A helical minibinder against a nucleotidyltransferase domain

The starting design is an 86-residue helical minibinder that lies against its target mainly through its third and fourth helices. The target is a polymerase beta nucleotidyltransferase domain-containing protein from Actinomycetota. All structures and outcomes described here come from computational prediction, and none has been tested at the bench.

Target sequence: MVAARHAPAPWHHLGVDLVARLREASHRELERSPVVLAYLFGSVATGRAREGSDVDVAVVLEPSLPPERYLKLSLELARRLSAASGVGGIEVVVLNDAPLPLRGRAVSERVVLFSRDEPFRVRFESRVLREFLDFQIHAAPMDLELLRATAEGRR

Starting binder sequence: MTDLEKFKETLPILKIAAERAGDDIGVEYVTLIQEELGDEPTDAQFKAAIRIIHNFHRVASPEDKRRLDRLAYRLDTLRAAARRRQ

Predicted structure:
Amino acid sequence: MVAARHAPAPWHHLGVDLVARLREASHRELERSPVVLAYLFGSVATGRAREGSDVDVAVVLEPSLPPERYLKLSLELARRLSAASGVGGIEVVVLNDAPLPLRGRAVSERVVLFSRDEPFRVRFESRVLREFLDFQIHAAPMDLELLRATAEGRR
Amino acid sequence: MTDLEKFKETLPILKIAAERAGDDIGVEYVTLIQEELGDEPTDAQFKAAIRIIHNFHRVASPEDKRRLDRLAYRLDTLRAAARRRQ
């Protein structure tokens, strides 16, 4: 993106592409981890970052990893990626058990940082996007009624 | 209904979700949001609300997961609208 080279985003002030640094760090740090996929998403990925924006990283973990380990691993991955890349403000979220809107947004906005299995990545992204589109068409218009029912104690 | 009122409606639901998930930090954070909420939720308040949904979603029943997807989508929509106003 030609326009992105001139953006006043703070992580560009060193003359090093943030995405390139994150990819290099991801290759080094994630190769021997349970991570299958890692994405940059959010405001940095879409070119909408403001001063103080987090650097949002989404990961898909091996299915055999028990969910009770997800939080500790996500915090550890955030620290390791930050140290290896020199990029601050990294937050890592696990997509395996994430709500569909988060999975949908992460995949829609993604810049691929790491992939252990490219055929799996293509199938995963296709599935998430199809599920998210179906959700947006059929389920999302009822959000106001759900919120009112829940707030009033109806289930 | 205003976007602020829609956000406020989610707070009792979020507190219940945090309680059911055993997310004591989440319960305290909802209380802080209730005490500190101004004319608009901050981006940090949106992030915290969504994180609480994420924590409970992990352990929720399939039916509750679908309800939580709807709540998460609502919050994402409100957050996006708030960002456009800033």
């Amino acid at each position: 993106m030609v326009a992105a080279r001139h953006a006043p985003a703070p992580w560009h002030h060193l003359g090093v592409d943030l995405v390139a640094r994150l990819r290099e760090a991801s290759h080094r740090e994630l190769e021997r981890s349970p991570v299958v996929l890692a994405y940059l998403f959010g405001s940095v990925a879409t070119g909408r970052a403001r001063e103080g924006s987090d650097v949002d990283v989404a990961v898909v973990l091996e299915p055999s990893l028990p969910p009770e380990r997800y939080l500790k691993l996500s915090l550890e991955l955030a620290r390791r990626l930050s140290a290896a890349s020199g990029v601050g403000g990294i937050e890592v979220v696990v997509l395996n058990d994430a709500p569909l809107p988060l999975r949908g947004r992460a995949v829609s906005e993604r810049v691929v940082l790491f992939s252990r299995d490219e055929p799996f990545r293509v199938r995963f992204e296709s599935r998430v996007l199809r599920e998210f589109l179906d959700f947006q068409i059929h389920a999302a218009p009822m959000d106001l009624e759900l919120l009112r029912a829940t707030a009033e104690g109806r289930r | 209904m205003t976007d602020l009122e829609k956000f406020k409606e989610t707070l009792p639901i979020l507190k219940i979700a945090a309680e059911r998930a055993g997310d004591d930090i989440g319960v305290e954070y909802v209380t802080l949001i209730q005490e500190e909420l101004g004319d608009e939720p901050t981006d940090a308040q949106f992030k915290a609300a969504i994180r609480i949904i994420h924590n409970f979603h992990r352990v929720a029943s399939p039916e509750d997961k679908r309800r939580l997807d709807r709540l998460a989508y609502r919050l994402d929509t409100l957050r996006a609208a708030a960002r456009r106003r800033q």

On binder helix 3, K47 forms salt bridges with the target's D54 and E91, and R58 pairs with the target's D97. Between them, binder H54 rests on target P99 and L102, and binder H57 also leans on P99. On helix 4, D69 hydrogen-bonds to the backbone of target L100, while D69, R70 and Y73 cover a nonpolar patch that includes target P101, F132 and F135. Binder R79 lies near a like charge, target R105. Each variant is built on the running best and compared with it, beginning with this design.

The mutation D64→L is predicted to impair binding. Neither the aspartate nor the leucine at this helix 4 position holds a steady contact with the target. Elsewhere, binder T10, A17 and R20 on helix 1 gain contacts with target L144, A151 and E152, while binder L71 leaves target L147. The effect appears indirect, and these contacts do not explain its direction.

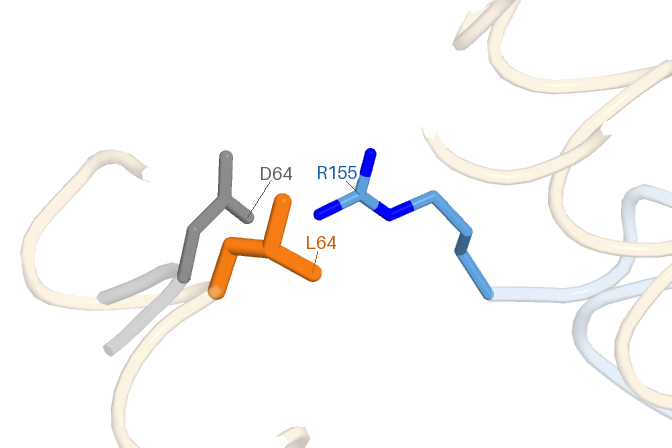
D64→L is shown with target R155, with the old side chain in gray, the new one in orange and the target in blue. Throughout, dashed lines are the polar contacts of just the one model drawn; the text goes by what most predictions agree on, which may be fewer bonds.

With T10→V, computed binding stays about the same. Valine replaces a hydroxyl with a methyl group and keeps the branched shape. Neither residue touches the target consistently from this spot on helix 1, so the added hydrophobicity probably has little to act on. T10 stays.

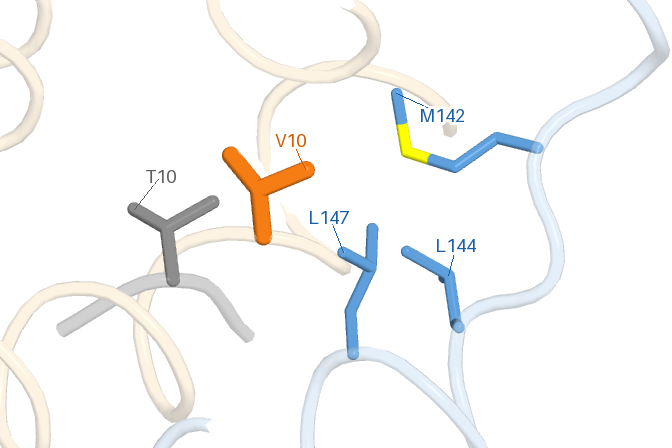
T10→V is shown with target M142, L144 and L147.

The variant A17→S ranks about level with the running best. The helix 1 alanine has no lasting contact, and the serine only grazes target T150 and A151. Binder Y73 picks up target A139 and binder L71 loses target L147, with no evident net benefit, so the alanine is retained.

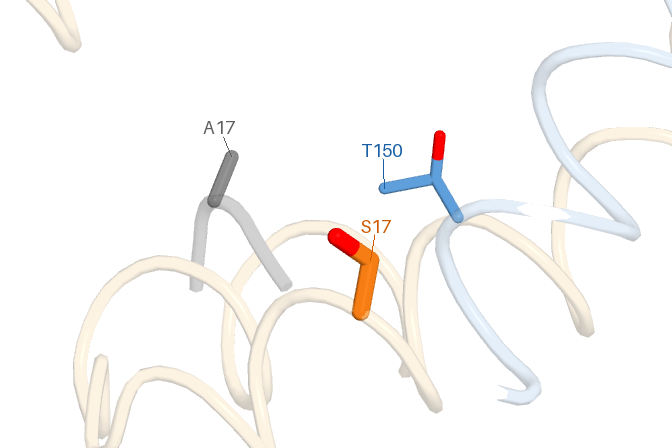
A17→S is shown with target T150, the old binder superimposed on the new pose.

R20→K also leaves computed binding essentially unchanged. The lysine keeps the positive charge on helix 1 and hydrogen-bonds to the backbone of target T150, where the arginine had no regular partner. Such a bond at the edge of an interface may be worth little, since it competes with water. The starting design remains the running best.

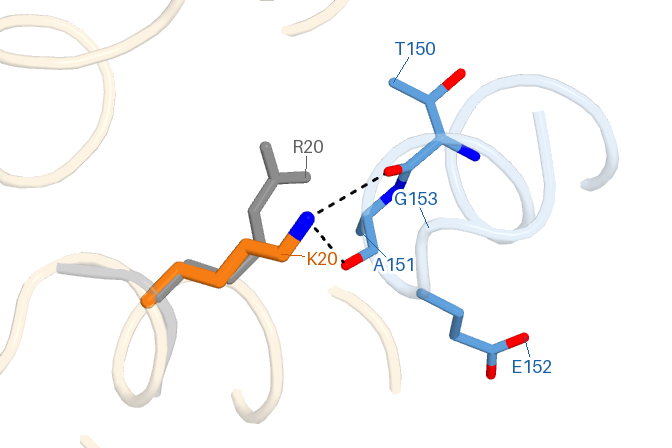
R20→K is shown with target T150, A151, E152 and G153, the old binder superimposed on the new pose.

The pair K6→I + R83→L ranks far worse, and the binder can no longer be placed on the target with confidence. Beforehand, K6 on helix 1 has no steady contact, and R83 at the end of helix 4 only brushes target R50. Both mutations trade a positive charge for a hydrophobic group, but such sparse contacts do not account for the loss, and neither mutation can be singled out.

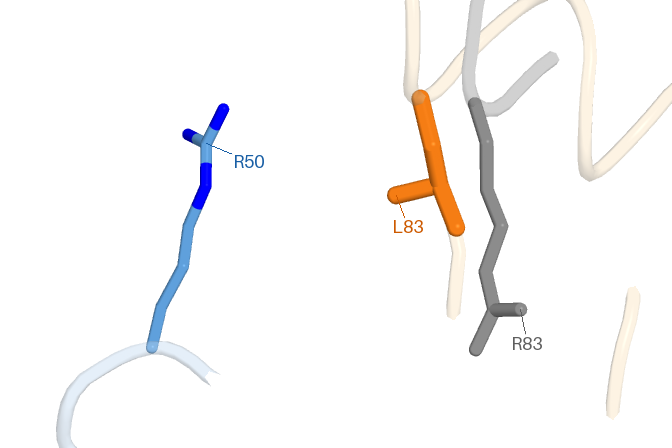
R83→L is shown with target R50.

Computed binding drops sharply with H54→F + H57→D, which yields no reliable model of the complex. Both helix 3 histidines had rested on target P99, with binder H54 also reaching target L102. Phenylalanine is larger and cannot hydrogen-bond, while aspartate brings a negative charge to a nonpolar proline not far from target D97. Either change, or both, could be responsible.

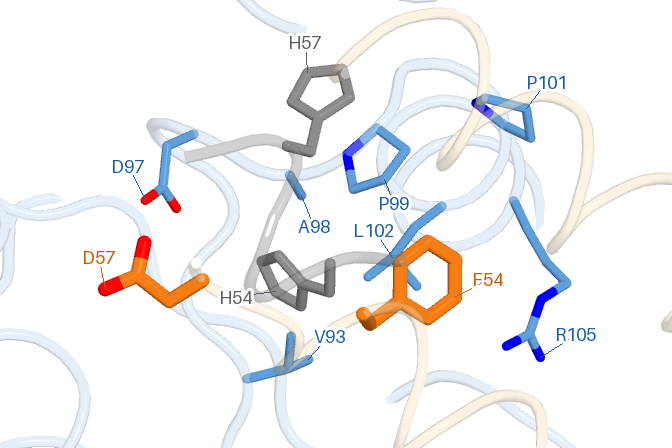
H54→F + H57→D is shown with target D97, P99, L102 and neighbors, the variant superimposed on the earlier pose.

On its own, H54→L ranks worse. The leucine still packs against target P99 and L102, and the binder even adds contacts, from D69 to target P99 and from D76 to target R105 as a salt bridge. Keeping the same partners is therefore not enough. The flat, polar ring of histidine may fit this site in a way that a branched hydrocarbon cannot.

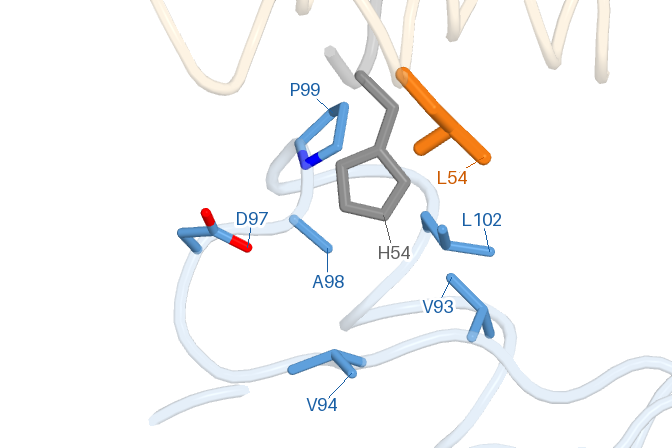
H54→L is shown with target D97, P99, L102 and neighbors.

K47→R + H54→R is predicted to impair binding severely, leaving the binder's position uncertain. In the running best, binder K47 bridges to target D54 and E91, and binder H54 covers target P99 and L102. Arginine preserves the charge at 47 but changes its reach and shape, and at 54 it puts a long charged chain on a nonpolar surface. The two effects cannot be separated here.

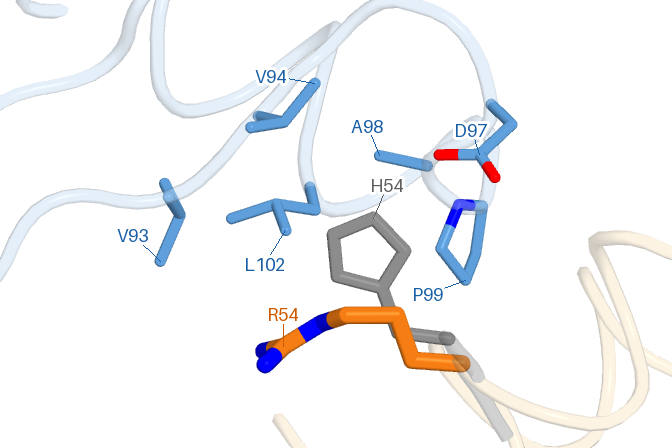
H54→R is shown with target D97, P99, L102 and neighbors.

With D69→V, computed binding goes far down and no dependable pose emerges. The helix 4 aspartate had packed against target P101 and F135 while hydrogen-bonding to the backbone of target L100, at the start of a helix. Backbone NH groups at such sites often lack partners within their own chain. Valine offers no side-chain acceptor, which probably costs more than its nonpolar surface can repay.

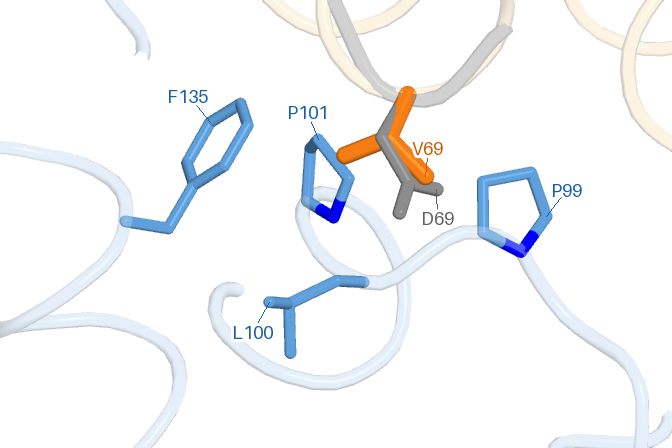
D69→V is shown with target P99, L100, P101 and F135, the variant superimposed on the earlier pose.

The mutation I13→F ranks worse. The helix 1 isoleucine makes only glancing contact with target L147 and A151, and with phenylalanine the complex is not modelled confidently. The rigid ring may crowd the target helix or disturb the binder's own packing, though the contacts cannot show which.

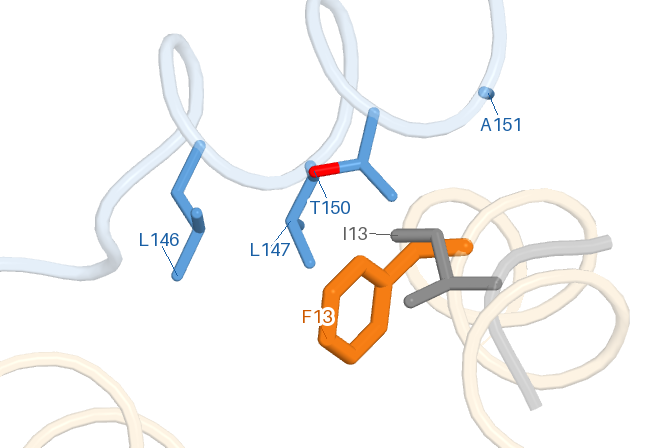
I13→F is shown with target L146, L147, T150 and A151.

D69→E is predicted to improve binding. The glutamate keeps the hydrogen bond to the backbone of target L100 and the contacts with target P101 and F135, and it now packs against target P99 and L100 as well. Its extra methylene seems to let it lie along the surface while still presenting a carboxylate. Together with the valine result, this suggests that the position needs an acceptor and benefits from reach. This variant becomes the running best.

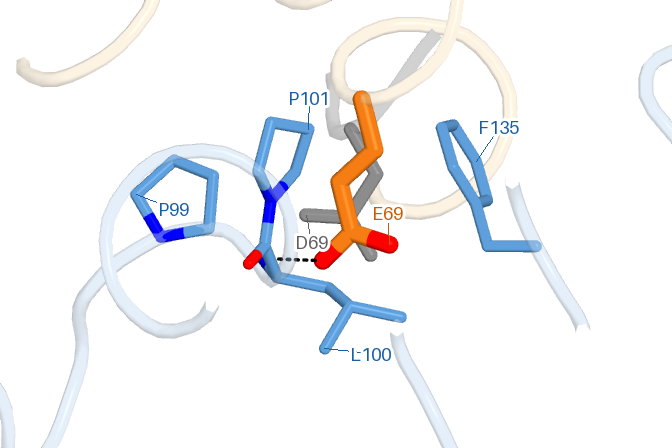
D69→E is shown with target P99, L100, P101 and F135.

Computed binding goes up with E9→D + A18→L, both on helix 1. In the running best, E9 lies against target L144, a contact the shorter aspartate gives up, and position 18 has no steady target contact before or after. Elsewhere, binder K47 gains a salt bridge to target D56, and binder R70 settles onto target A139 and A140. Contacts from binder I16, R20 and R67 to target E152, T150 and L146, respectively, are lost. A small reseating of the binder may underlie the gain, but neither mutation can take the credit alone. Both are carried forward.

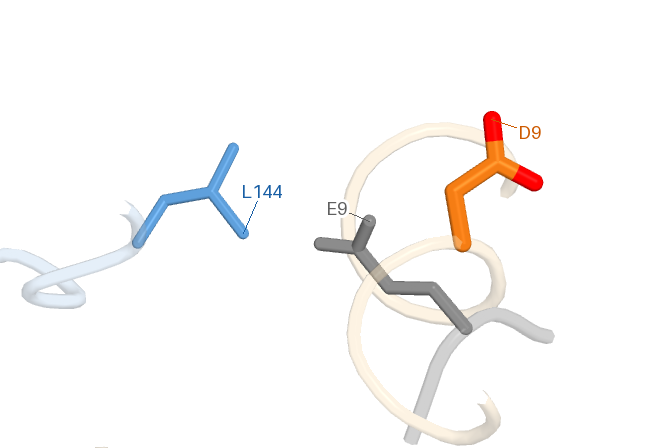
E9→D is shown with target L144.

The variant R70→I ranks better. The helix 4 arginine had lain across target F135, A139 and A140, all nonpolar, with no salt bridge. Isoleucine keeps F135 and meets target M142 instead of the alanines, as the pose shifts and binder R20 loses a hydrogen bond to the backbone of target A151. A compact hydrophobic side chain plausibly suits this patch because it can be buried without stripping water from a charge. I70 joins the running best.

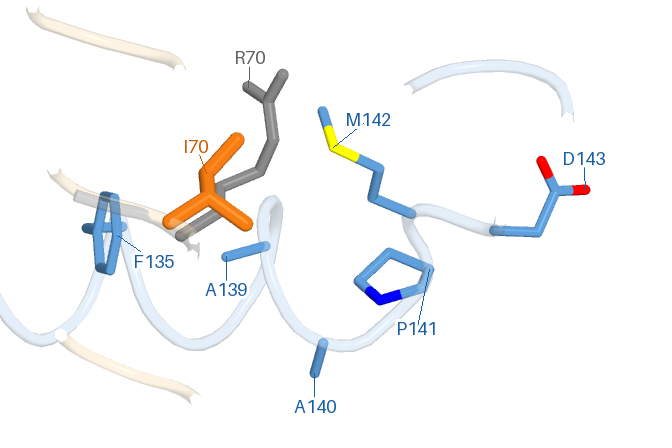
R70→I is shown with target F135, A139, A140, M142 and neighbors.

With H54→T, computed binding goes down. The smaller threonine still touches target P99 but no longer reaches target L102. Binder D76 again forms a salt bridge with target R105, as it did with leucine at 54, and again this does not compensate. Since a nonpolar and a small polar replacement both fall short, the shape of the histidine ring probably matters, and it is kept.

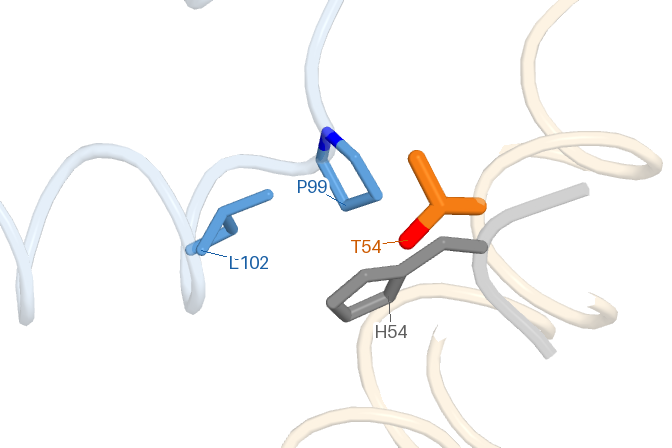
H54→T is shown with target P99 and L102.

R79→T is predicted to impair binding greatly. The mutation removes a helix 4 positive charge from beside target R105, which might be expected to help. However, the threonine finds no steady partner, and binder K47 loses its salt bridge to target E91. Threonine is a poorer helix former than arginine and may unsettle the binder, but the contacts do not fully explain so large a drop. R79 is retained.

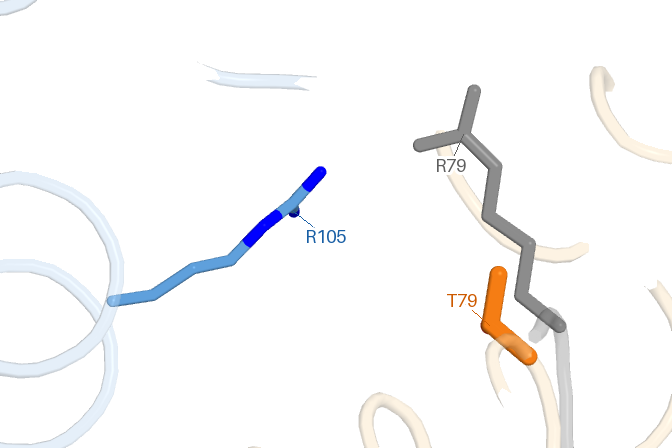
R79→T is shown with target R105.

The best design overall carries E9→D + A18→L + D69→E + R70→I. It ranks far better than the starting design, and its interface is predicted with confidence.

Final binder sequence: MTDLEKFKDTLPILKIALERAGDDIGVEYVTLIQEELGDEPTDAQFKAAIRIIHNFHRVASPEDKRRLEILAYRLDTLRAAARRRQ

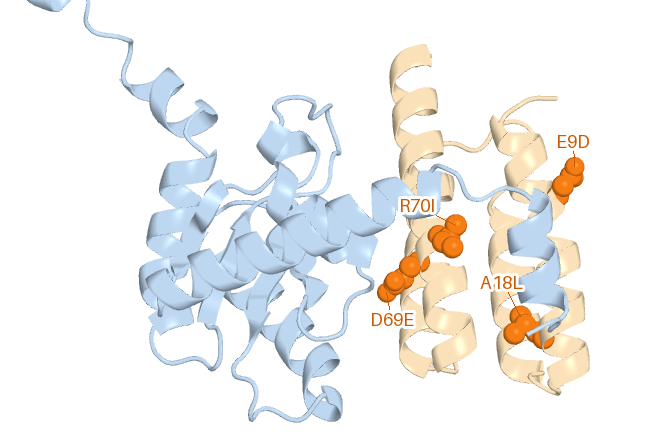
The final complex is shown with the target in pale blue, the binder in pale orange and the mutated side chains as orange spheres.

The predictions favor a binder that covers the target's nonpolar surface around P99, P101 and F135 while satisfying the polar groups beside it. On binder helix 4, this means a carboxylate at 69, preferably glutamate, for the backbone of target L100, and a compact hydrophobe at 70 for target F135 and M142. Binder Y73, never varied, packs against target P101, F132 and F135 and hydrogen-bonds to target Q136. On helix 3, the favored design keeps histidines at 54 and 57 over target P99. It also keeps positive charges facing the target's acids: K47 for D54, D56 and E91, R51 for E91, and R58 for D97.

The predictions argue against replacing binder H54, removing the acceptor at 69, putting a bulky ring at 13 or leucine at 64, and swapping R79 for threonine merely because it sits near a like charge. Conservative changes at binder positions 10, 17 and 20 make little difference to computed binding.